# Mutating a minibinder against DNA polymerase subunit beta

The target is a bacterial protein, DNA polymerase subunit beta, or possibly one domain of it.

Target sequence: MDKKIADREEIRRNIQNIQAKLRLLGVKSLALFGSASRNEAVSGSDIDFLVDFERPYTFDRYMDVKLLLEDLLLCDVDLVTPDAVRPELKDNVNKDLYRVA

Starting minibinder: MKLEEFEKKNGFKDENTQKFIKAVVSGKELIFEYFKLVKDKKIQRKIKRFLQKNRKKILKLLKQ

This is the structural model for those sequences.
Amino acid sequence: MDKKIADREEIRRNIQNIQAKLRLLGVKSLALFGSASRNEAVSGSDIDFLVDFERPYTFDRYMDVKLLLEDLLLCDVDLVTPDAVRPELKDNVNKDLYRVA
Amino acid sequence: MKLEEFEKKNGFKDENTQKFIKAVVSGKELIFEYFKLVKDKKIQRKIKRFLQKNRKKILKLLKQ
């Protein structure tokens, strides 16, 4: 009943507690974008992250980070790498970036 | 047994999923074109478990 819409600062604080794990999984940087970065996320929404990995970008690292964040935040997470952002959407994503790691 | 047959036994029947698994186990970088093959989150989680459980066998089957 008391499930709250995630505040981007609360998300950042929770992620800072696992920074060492994210670094070990190869994360160079992690930022919110989309509705969560604007504090507009609703219950049931995915939380969108832009993630940059140390090379090589592997499926194992991607899934390890995705599952770690979903367990931490108790909601679905959509991880996007910079090469997956369509050129026409880059400005919209960049406007919304809120760095969390 | 071939890798594709082992994948089928583990529930990975479609050609796109098999192509994705082959790219992943061959050490290719994760790129957007490979994610186009498998967008379903549930299938991605199944692939993760499959690779975790069976890494040695999969690598052996690749070398045949």

None of these binders has been made or tested, so every structure and binding effect here is a prediction.

## Mutant 1

The starting design is our baseline, the best binder so far. This mutant has threonine in place of Leu30 and lysine in place of Ile47. Leu30, in a binder loop, forms a backbone hydrogen bond with target Tyr57 and rests against Tyr57, Thr58 and Tyr62. Ile47, in helix 4, touches target Phe59.

The predicted effect on binding is detrimental, and no reliable pose emerges. Both mutations put polar groups against aromatic surface, so either could be responsible.

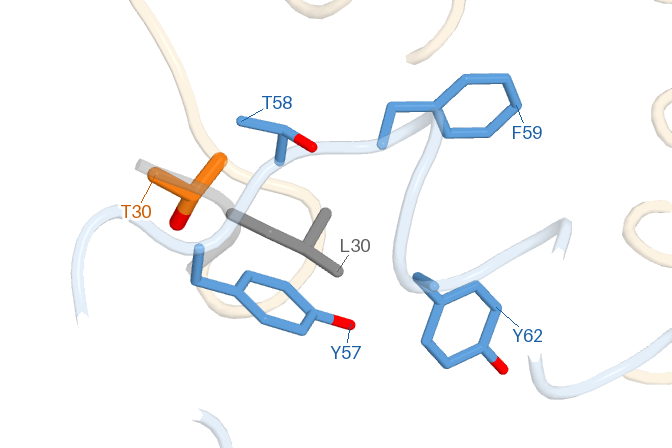
Threonine in place of Leu30 near target Tyr57, Thr58, Phe59 and Tyr62, with the old side chain gray, the new one orange and the target's residues blue. These views use one predicted model apiece and draw its polar contacts as dashes; the description keeps to bonds found in a majority of the models.

## Mutant 2

Next comes tyrosine in place of Phe35, a helix 3 residue lying against target Phe59 and Tyr62.

This binder is predicted to underperform the baseline, and its placement is uncertain. The only addition is a hydroxyl, which may be hard to accommodate beside these rings.

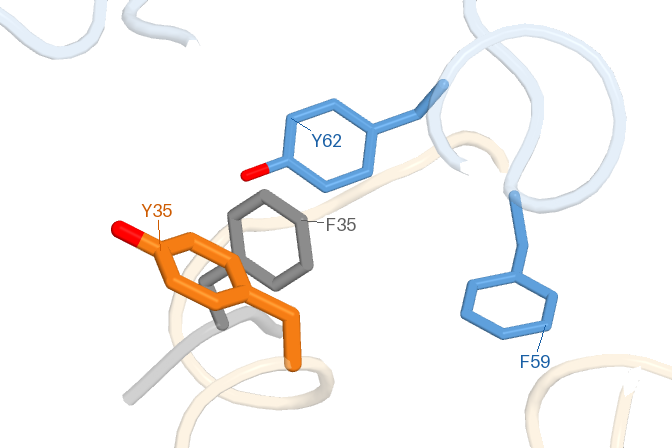
Tyrosine in place of Phe35, with target Phe59 and Tyr62.

## Mutant 3

Here we have alanine in place of Leu30, the loop contact to target Tyr57, Thr58 and Tyr62, and arginine in place of Lys41. That helix 4 lysine forms a salt bridge with target Asp46 and sits near the like-charged Lys66.

The variant shows reduced predicted binding, with no dependable pose. Arginine keeps the charge while alanine strips away most of a hydrophobic side chain, making position 30 the likelier, though unproven, cause.

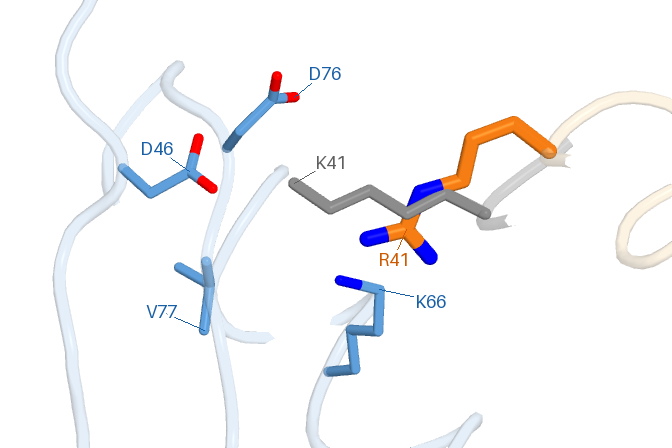
Arginine in place of Lys41, laid onto the baseline pose near target Asp46, Lys66, Asp76 and Val77.

## Mutant 4

Helix 4 receives asparagine in place of Lys48 and methionine in place of Leu51. Lys48 forms salt bridges with target Asp60 and Asp64 and leans on Met63, while Leu51 touches Phe59.

The prediction marks this as probably a worse binder and leaves its pose unresolved. Short, uncharged asparagine cannot replace those salt bridges, but methionine may share the blame.

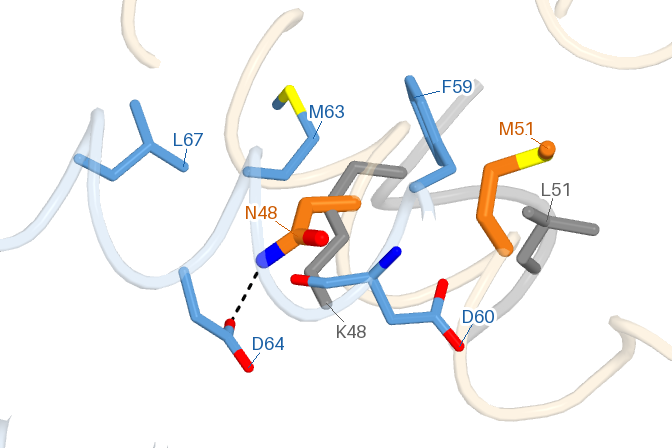
Asparagine in place of Lys48 and methionine in place of Leu51, with target Phe59, Asp60, Met63, Asp64 and Leu67.

## Mutant 5

This mutant puts leucine in place of both Phe35, which contacts target Phe59 and Tyr62, and Gln44, which meets target Met63 from helix 4.

Relative to the baseline, the pair raises predicted affinity, and both are carried forward. Leu35 keeps only Tyr62, but Leu44 covers Phe59 as well as Met63. The binder's Leu30 also reaches Phe59, and its Lys48 gains Phe59 and Leu67 while losing the Asp60 salt bridge. Binder Lys41 no longer sits close to target Lys66. Fuller hydrophobic coverage is a plausible explanation, though neither leucine is tried alone.

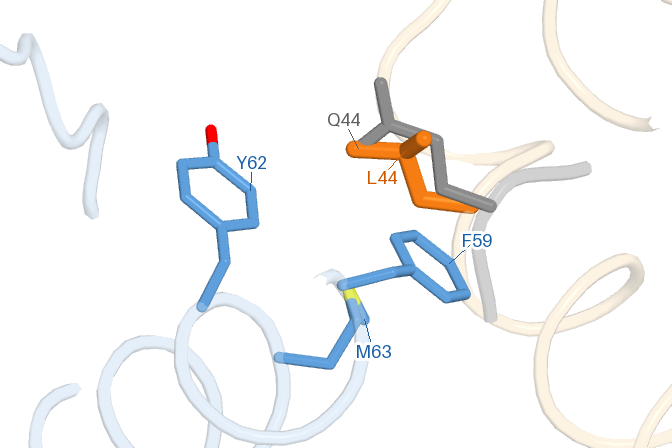
Leucine in place of Gln44, with target Phe59, Tyr62 and Met63.

## Mutant 6

Now we try glutamate in place of Leu44, which lies over target Phe59 and Met63.

The computed effect on binding is strongly detrimental, and no convincing pose remains. Burying a carboxylate against these greasy residues would mean shedding its water with little compensation.

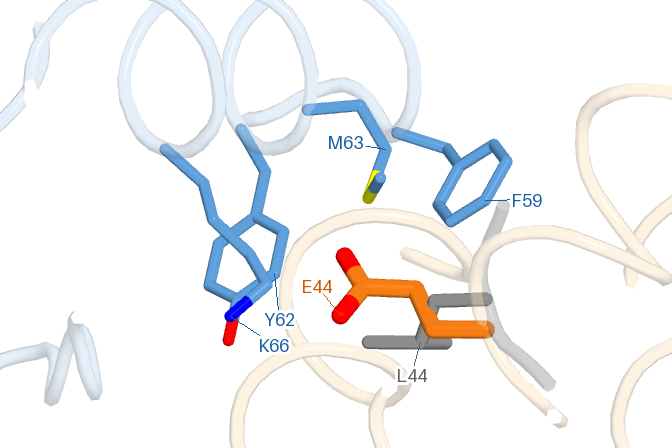
Glutamate in place of Leu44, laid onto the baseline pose beside target Phe59, Tyr62, Met63 and Lys66.

## Mutant 7

The mutation is tyrosine in place of Lys48, whose chain runs along target Phe59, Met63 and Leu67 and makes a salt bridge with Asp64.

This binder is predicted to outperform the baseline and replaces it. Tyr48 keeps the hydrophobic contacts, touches Asp60 and hydrogen bonds to Asp64. A ring with a polar tip seems well suited to a hydrophobic patch edged with acids. Elsewhere, binder Lys41 gains a salt bridge with target Asp78, and Leu35 slips off target Tyr62.

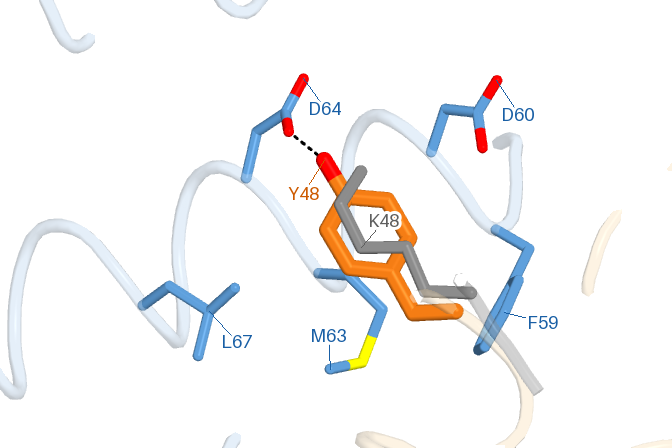
Tyrosine in place of Lys48, with target Phe59, Asp60, Met63, Asp64 and Leu67.

## Mutant 8

This one combines leucine in place of Glu7, a helix 1 residue with no stable target contact, and proline in place of Phe32, which touches target Ala84 from helix 3.

The variant shows improved predicted binding and becomes the baseline. Pro32 nestles against Asp83 and Ala84, and binder Leu35 regains target Tyr62. Proline often fits well near the start of a helix and may steady this one. Leu7 makes no lasting target contact, but an indirect contribution remains possible.

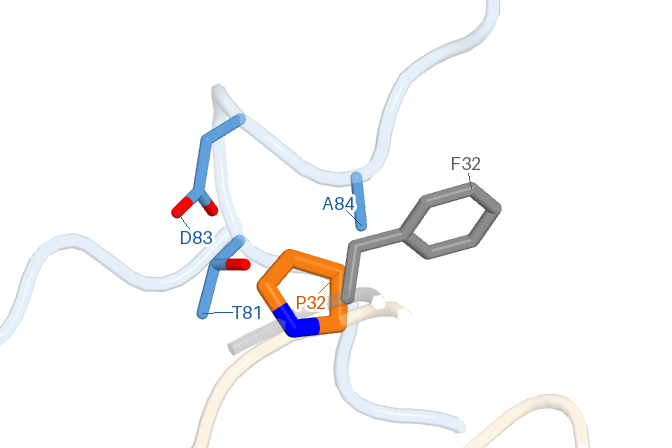
Proline in place of Phe32, with target Thr81, Asp83 and Ala84.

## Mutant 9

We put tyrosine in place of Leu35, which rests on target Tyr62.

The computed verdict is probably a worse binder. Tyr35 leaves Tyr62, hydrogen bonds to Tyr57 and contacts both Tyr57 and Ala84. Meanwhile, binder Glu29 loses target Pro56, Leu30 loses Phe59 and Pro32 loses Ala84. The larger side chain seems to gain its hydrogen bond at its neighbors' expense.

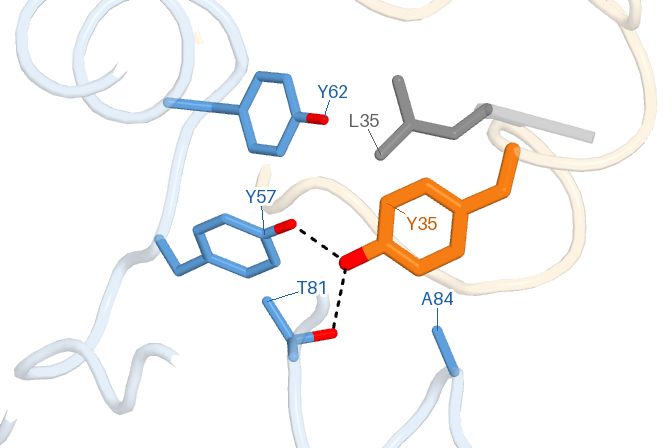
Tyrosine in place of Leu35, with target Tyr57, Tyr62, Thr81 and Ala84.

## Mutant 10

Tryptophan goes in place of both Glu29 and Tyr48. Glu29, in the binder loop, forms a salt bridge with target Arg55 and touches Pro56. Tyr48 spans target Phe59, Asp60, Met63 and Leu67 and hydrogen bonds to Asp64.

Against the baseline, the pair lowers predicted affinity. Trp29 contacts Pro56 and Tyr57 but has no salt bridge, and Trp48 keeps only the hydrophobic partners. A new salt bridge from binder Lys42 to target Asp76 apparently cannot offset these polar losses.

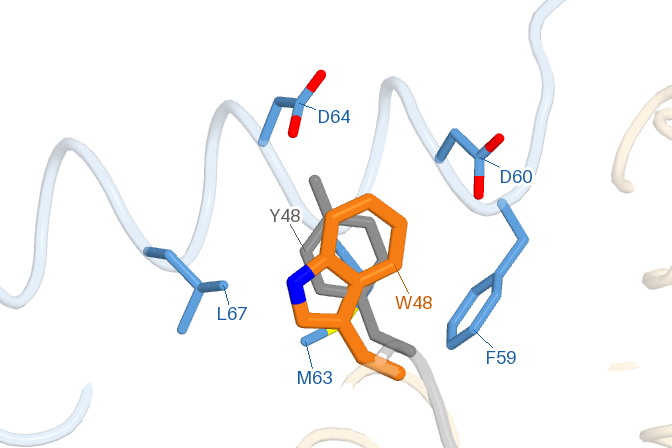
Tryptophan in place of Tyr48, with target Phe59, Asp60, Met63, Asp64 and Leu67.

## Mutant 11

Here histidine stands in place of Pro32, which sits against target Asp83 and Ala84.

The predicted effect on binding is about neutral, and the baseline keeps proline. His32 touches only Ala84, suggesting that neither the Asp83 contact nor proline's rigidity is essential.

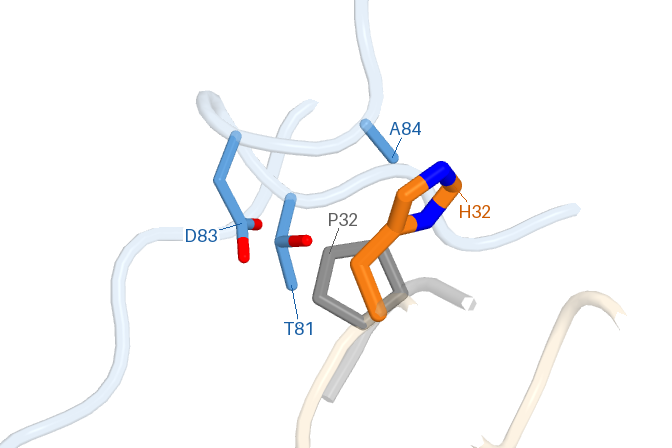
Histidine in place of Pro32, with target Thr81, Asp83 and Ala84.

## Mutant 12

This mutant has leucine in place of Glu29 and isoleucine in place of the binder's Arg55, in helix 4. Glu29 pairs with the target's own Arg55 and touches Pro56, while binder Arg55 pairs with target Asp60.

The binder is predicted to fall far short of the baseline and has no trustworthy pose. Neither replacement can form a salt bridge, so the pairings may help hold the binder in position, though their separate shares are unknown.

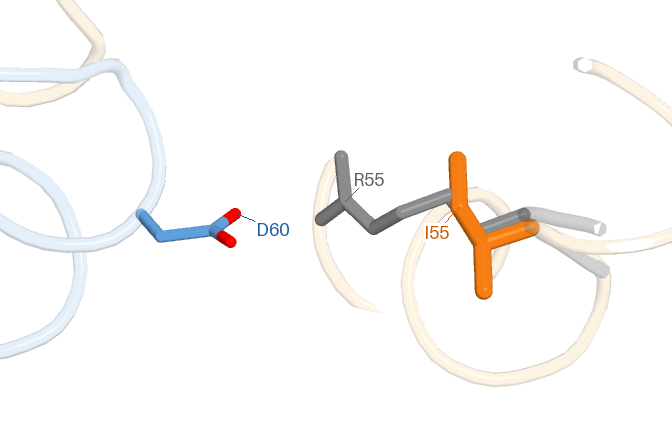
Isoleucine in place of binder Arg55, laid onto the baseline pose near target Asp60.

## Mutant 13

The sole mutation is phenylalanine in place of Glu29, the partner of target Arg55 and Pro56.

The variant shows reduced predicted binding. Phe29 still touches Pro56, but the salt bridge is gone. Tryptophan and leucine also lack the charge, so all the results here are consistent with a preference for an acid.

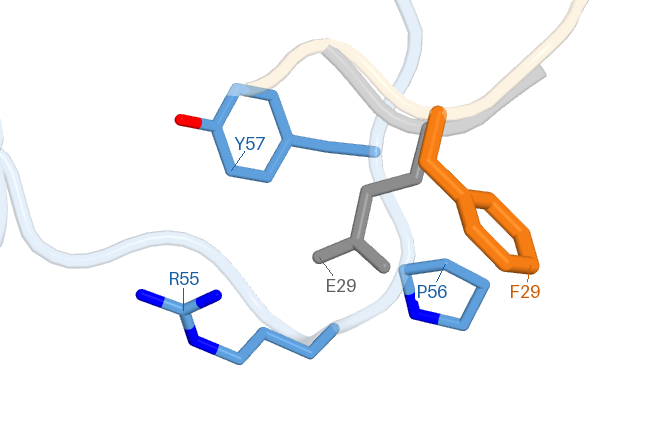
Phenylalanine in place of Glu29, with target Arg55, Pro56 and Tyr57.

## Mutant 14

Next are arginine in place of Lys42, which only grazes target Asp76 from helix 4, and phenylalanine in place of Tyr48, which covers the patch around target Met63 and hydrogen bonds to Asp64.

The prediction points to a much worse binder. Arg42 makes no stable contact. Phe48 retains Phe59, Met63 and Leu67 but, like tryptophan, loses Asp60 and Asp64. This suggests that tyrosine's hydroxyl matters, although both comparisons include a second mutation.

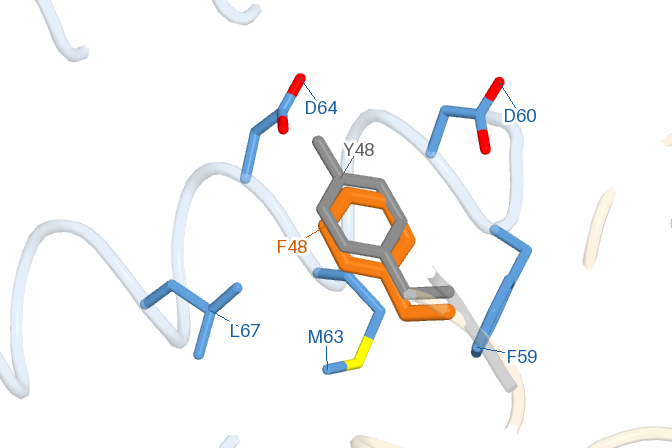
Phenylalanine in place of Tyr48, with target Phe59, Asp60, Met63, Asp64 and Leu67.

## Mutant 15

Helix 3 gets phenylalanine in place of Pro32, next to target Asp83 and Ala84, and glutamate in place of Leu35, next to target Tyr62.

Compared with the baseline, predicted affinity drops sharply, and the binder shifts on the target. Phe32 contacts Tyr62 and Ala84, while Glu35 touches and hydrogen bonds to Tyr62. Binder Ile31 picks up target Tyr57 and Lys41 pairs with Asp46, but Glu29 loses its salt bridge and Leu30 leaves Tyr57 and Thr58. Dislodging the loop probably outweighs the gains.

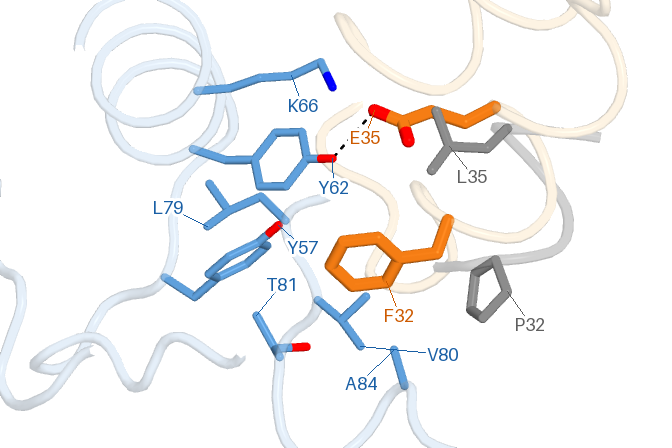
Phenylalanine in place of Pro32 and glutamate in place of Leu35, with the old binder laid onto the new pose near target Tyr57, Tyr62, Lys66 and Ala84.

## Mutant 16

This mutant carries tryptophan in place of Gly27, a loop residue that brushes target Thr58, and valine in place of Leu44, over target Phe59 and Met63.

The modelled effect on binding is detrimental. Trp27 only skims Thr58 and Asp60, Val44 keeps leucine's partners, and binder Lys41 adds a salt bridge with target Asp46. These contacts do not explain the decline. Valine may fill the space less well, or the loop may need glycine's flexibility.

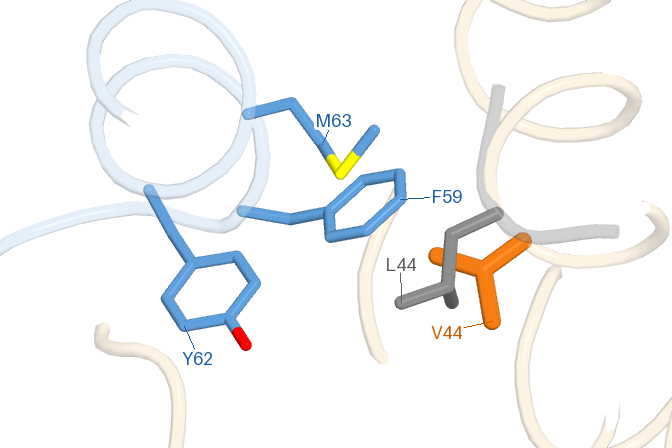
Valine in place of Leu44, with target Phe59, Tyr62 and Met63.

## Mutant 17

Now asparagine goes in place of Leu44, against target Phe59 and Met63.

This binder is predicted to underperform the baseline by a wide margin. Asn44 touches the same residues, but binder Pro32 loses target Asp83 and Ala84, and Leu35 loses Tyr62. New contacts from binder Glu29, Val38 and Lys39 to target Tyr57, Tyr62 and Asp78, respectively, do not compensate. Asparagine is close to leucine in size, so polarity is the likely problem.

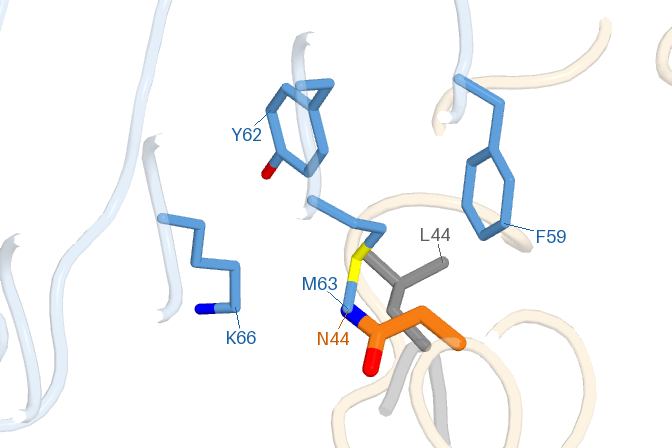
Asparagine in place of Leu44, with target Phe59, Tyr62, Met63 and Lys66.

## Mutant 18

Here we have lysine in place of Pro32, beside target Asp83 and Ala84, and arginine in place of Leu44, beside target Phe59 and Met63.

The variant shows reduced predicted binding. Lys32 finds no steady partner, and Arg44 keeps only Phe59. Binder Leu35 loses target Tyr62, Tyr48 trades packing against Asp60 for Asp64, and Glu29 trades Pro56 for a hydrogen bond to the Tyr57 backbone. Both charged replacements seem to loosen the packing, and either could drive the result.

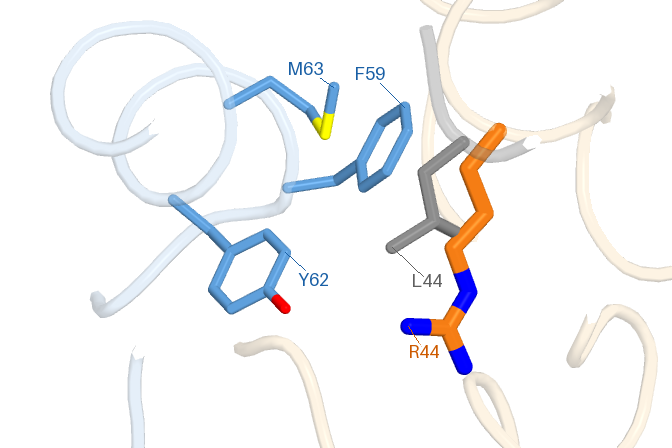
Arginine in place of Leu44, with target Phe59, Tyr62 and Met63.

## What this target wants

The best design is mutant 8, which carries Leu7, Pro32, Leu35, Leu44 and Tyr48. It is predicted to bind far better than the start, with a confidently modelled interface.

Final sequence: MKLEEFLKKNGFKDENTQKFIKAVVSGKELIPEYLKLVKDKKILRKIYRFLQKNRKKILKLLKQ

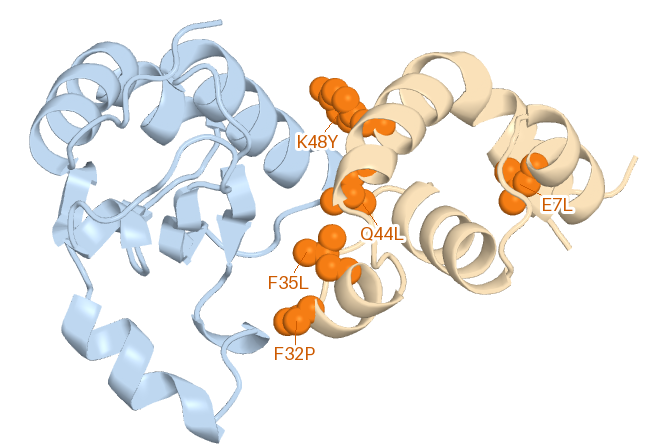
The final complex, with the target pale blue, the binder pale orange and side chains that differ from the start shown as orange spheres.

The predictions favor hydrophobic coverage of target Phe59, Tyr62 and Met63. Binder Phe20, Val24, Leu30, Leu44, Ile47, Tyr48 and Leu51 surround Phe59, while Leu30 and Leu35 meet Tyr62. Leu30 also ties the loop to the Tyr57 backbone. Leucine is the best residue tried at position 44, and tyrosine at 48, where it covers Met63 and Leu67 and hydrogen bonds to Asp64. Position 32 accepts proline or histidine.

Around this core, the predictions favor complementary charges, most clearly binder Glu29 opposite target Arg55. Binder Lys41, Arg45 and Arg55 pair with target Asp78, Glu70 and Asp60, respectively, though none is mutated alone.

The clearest things to avoid are glutamate or asparagine at 44, tyrosine at 35 and a hydrophobic replacement for Glu29. Paired mutations also caution against shrinking Leu30 or giving up the hydroxyl of Tyr48.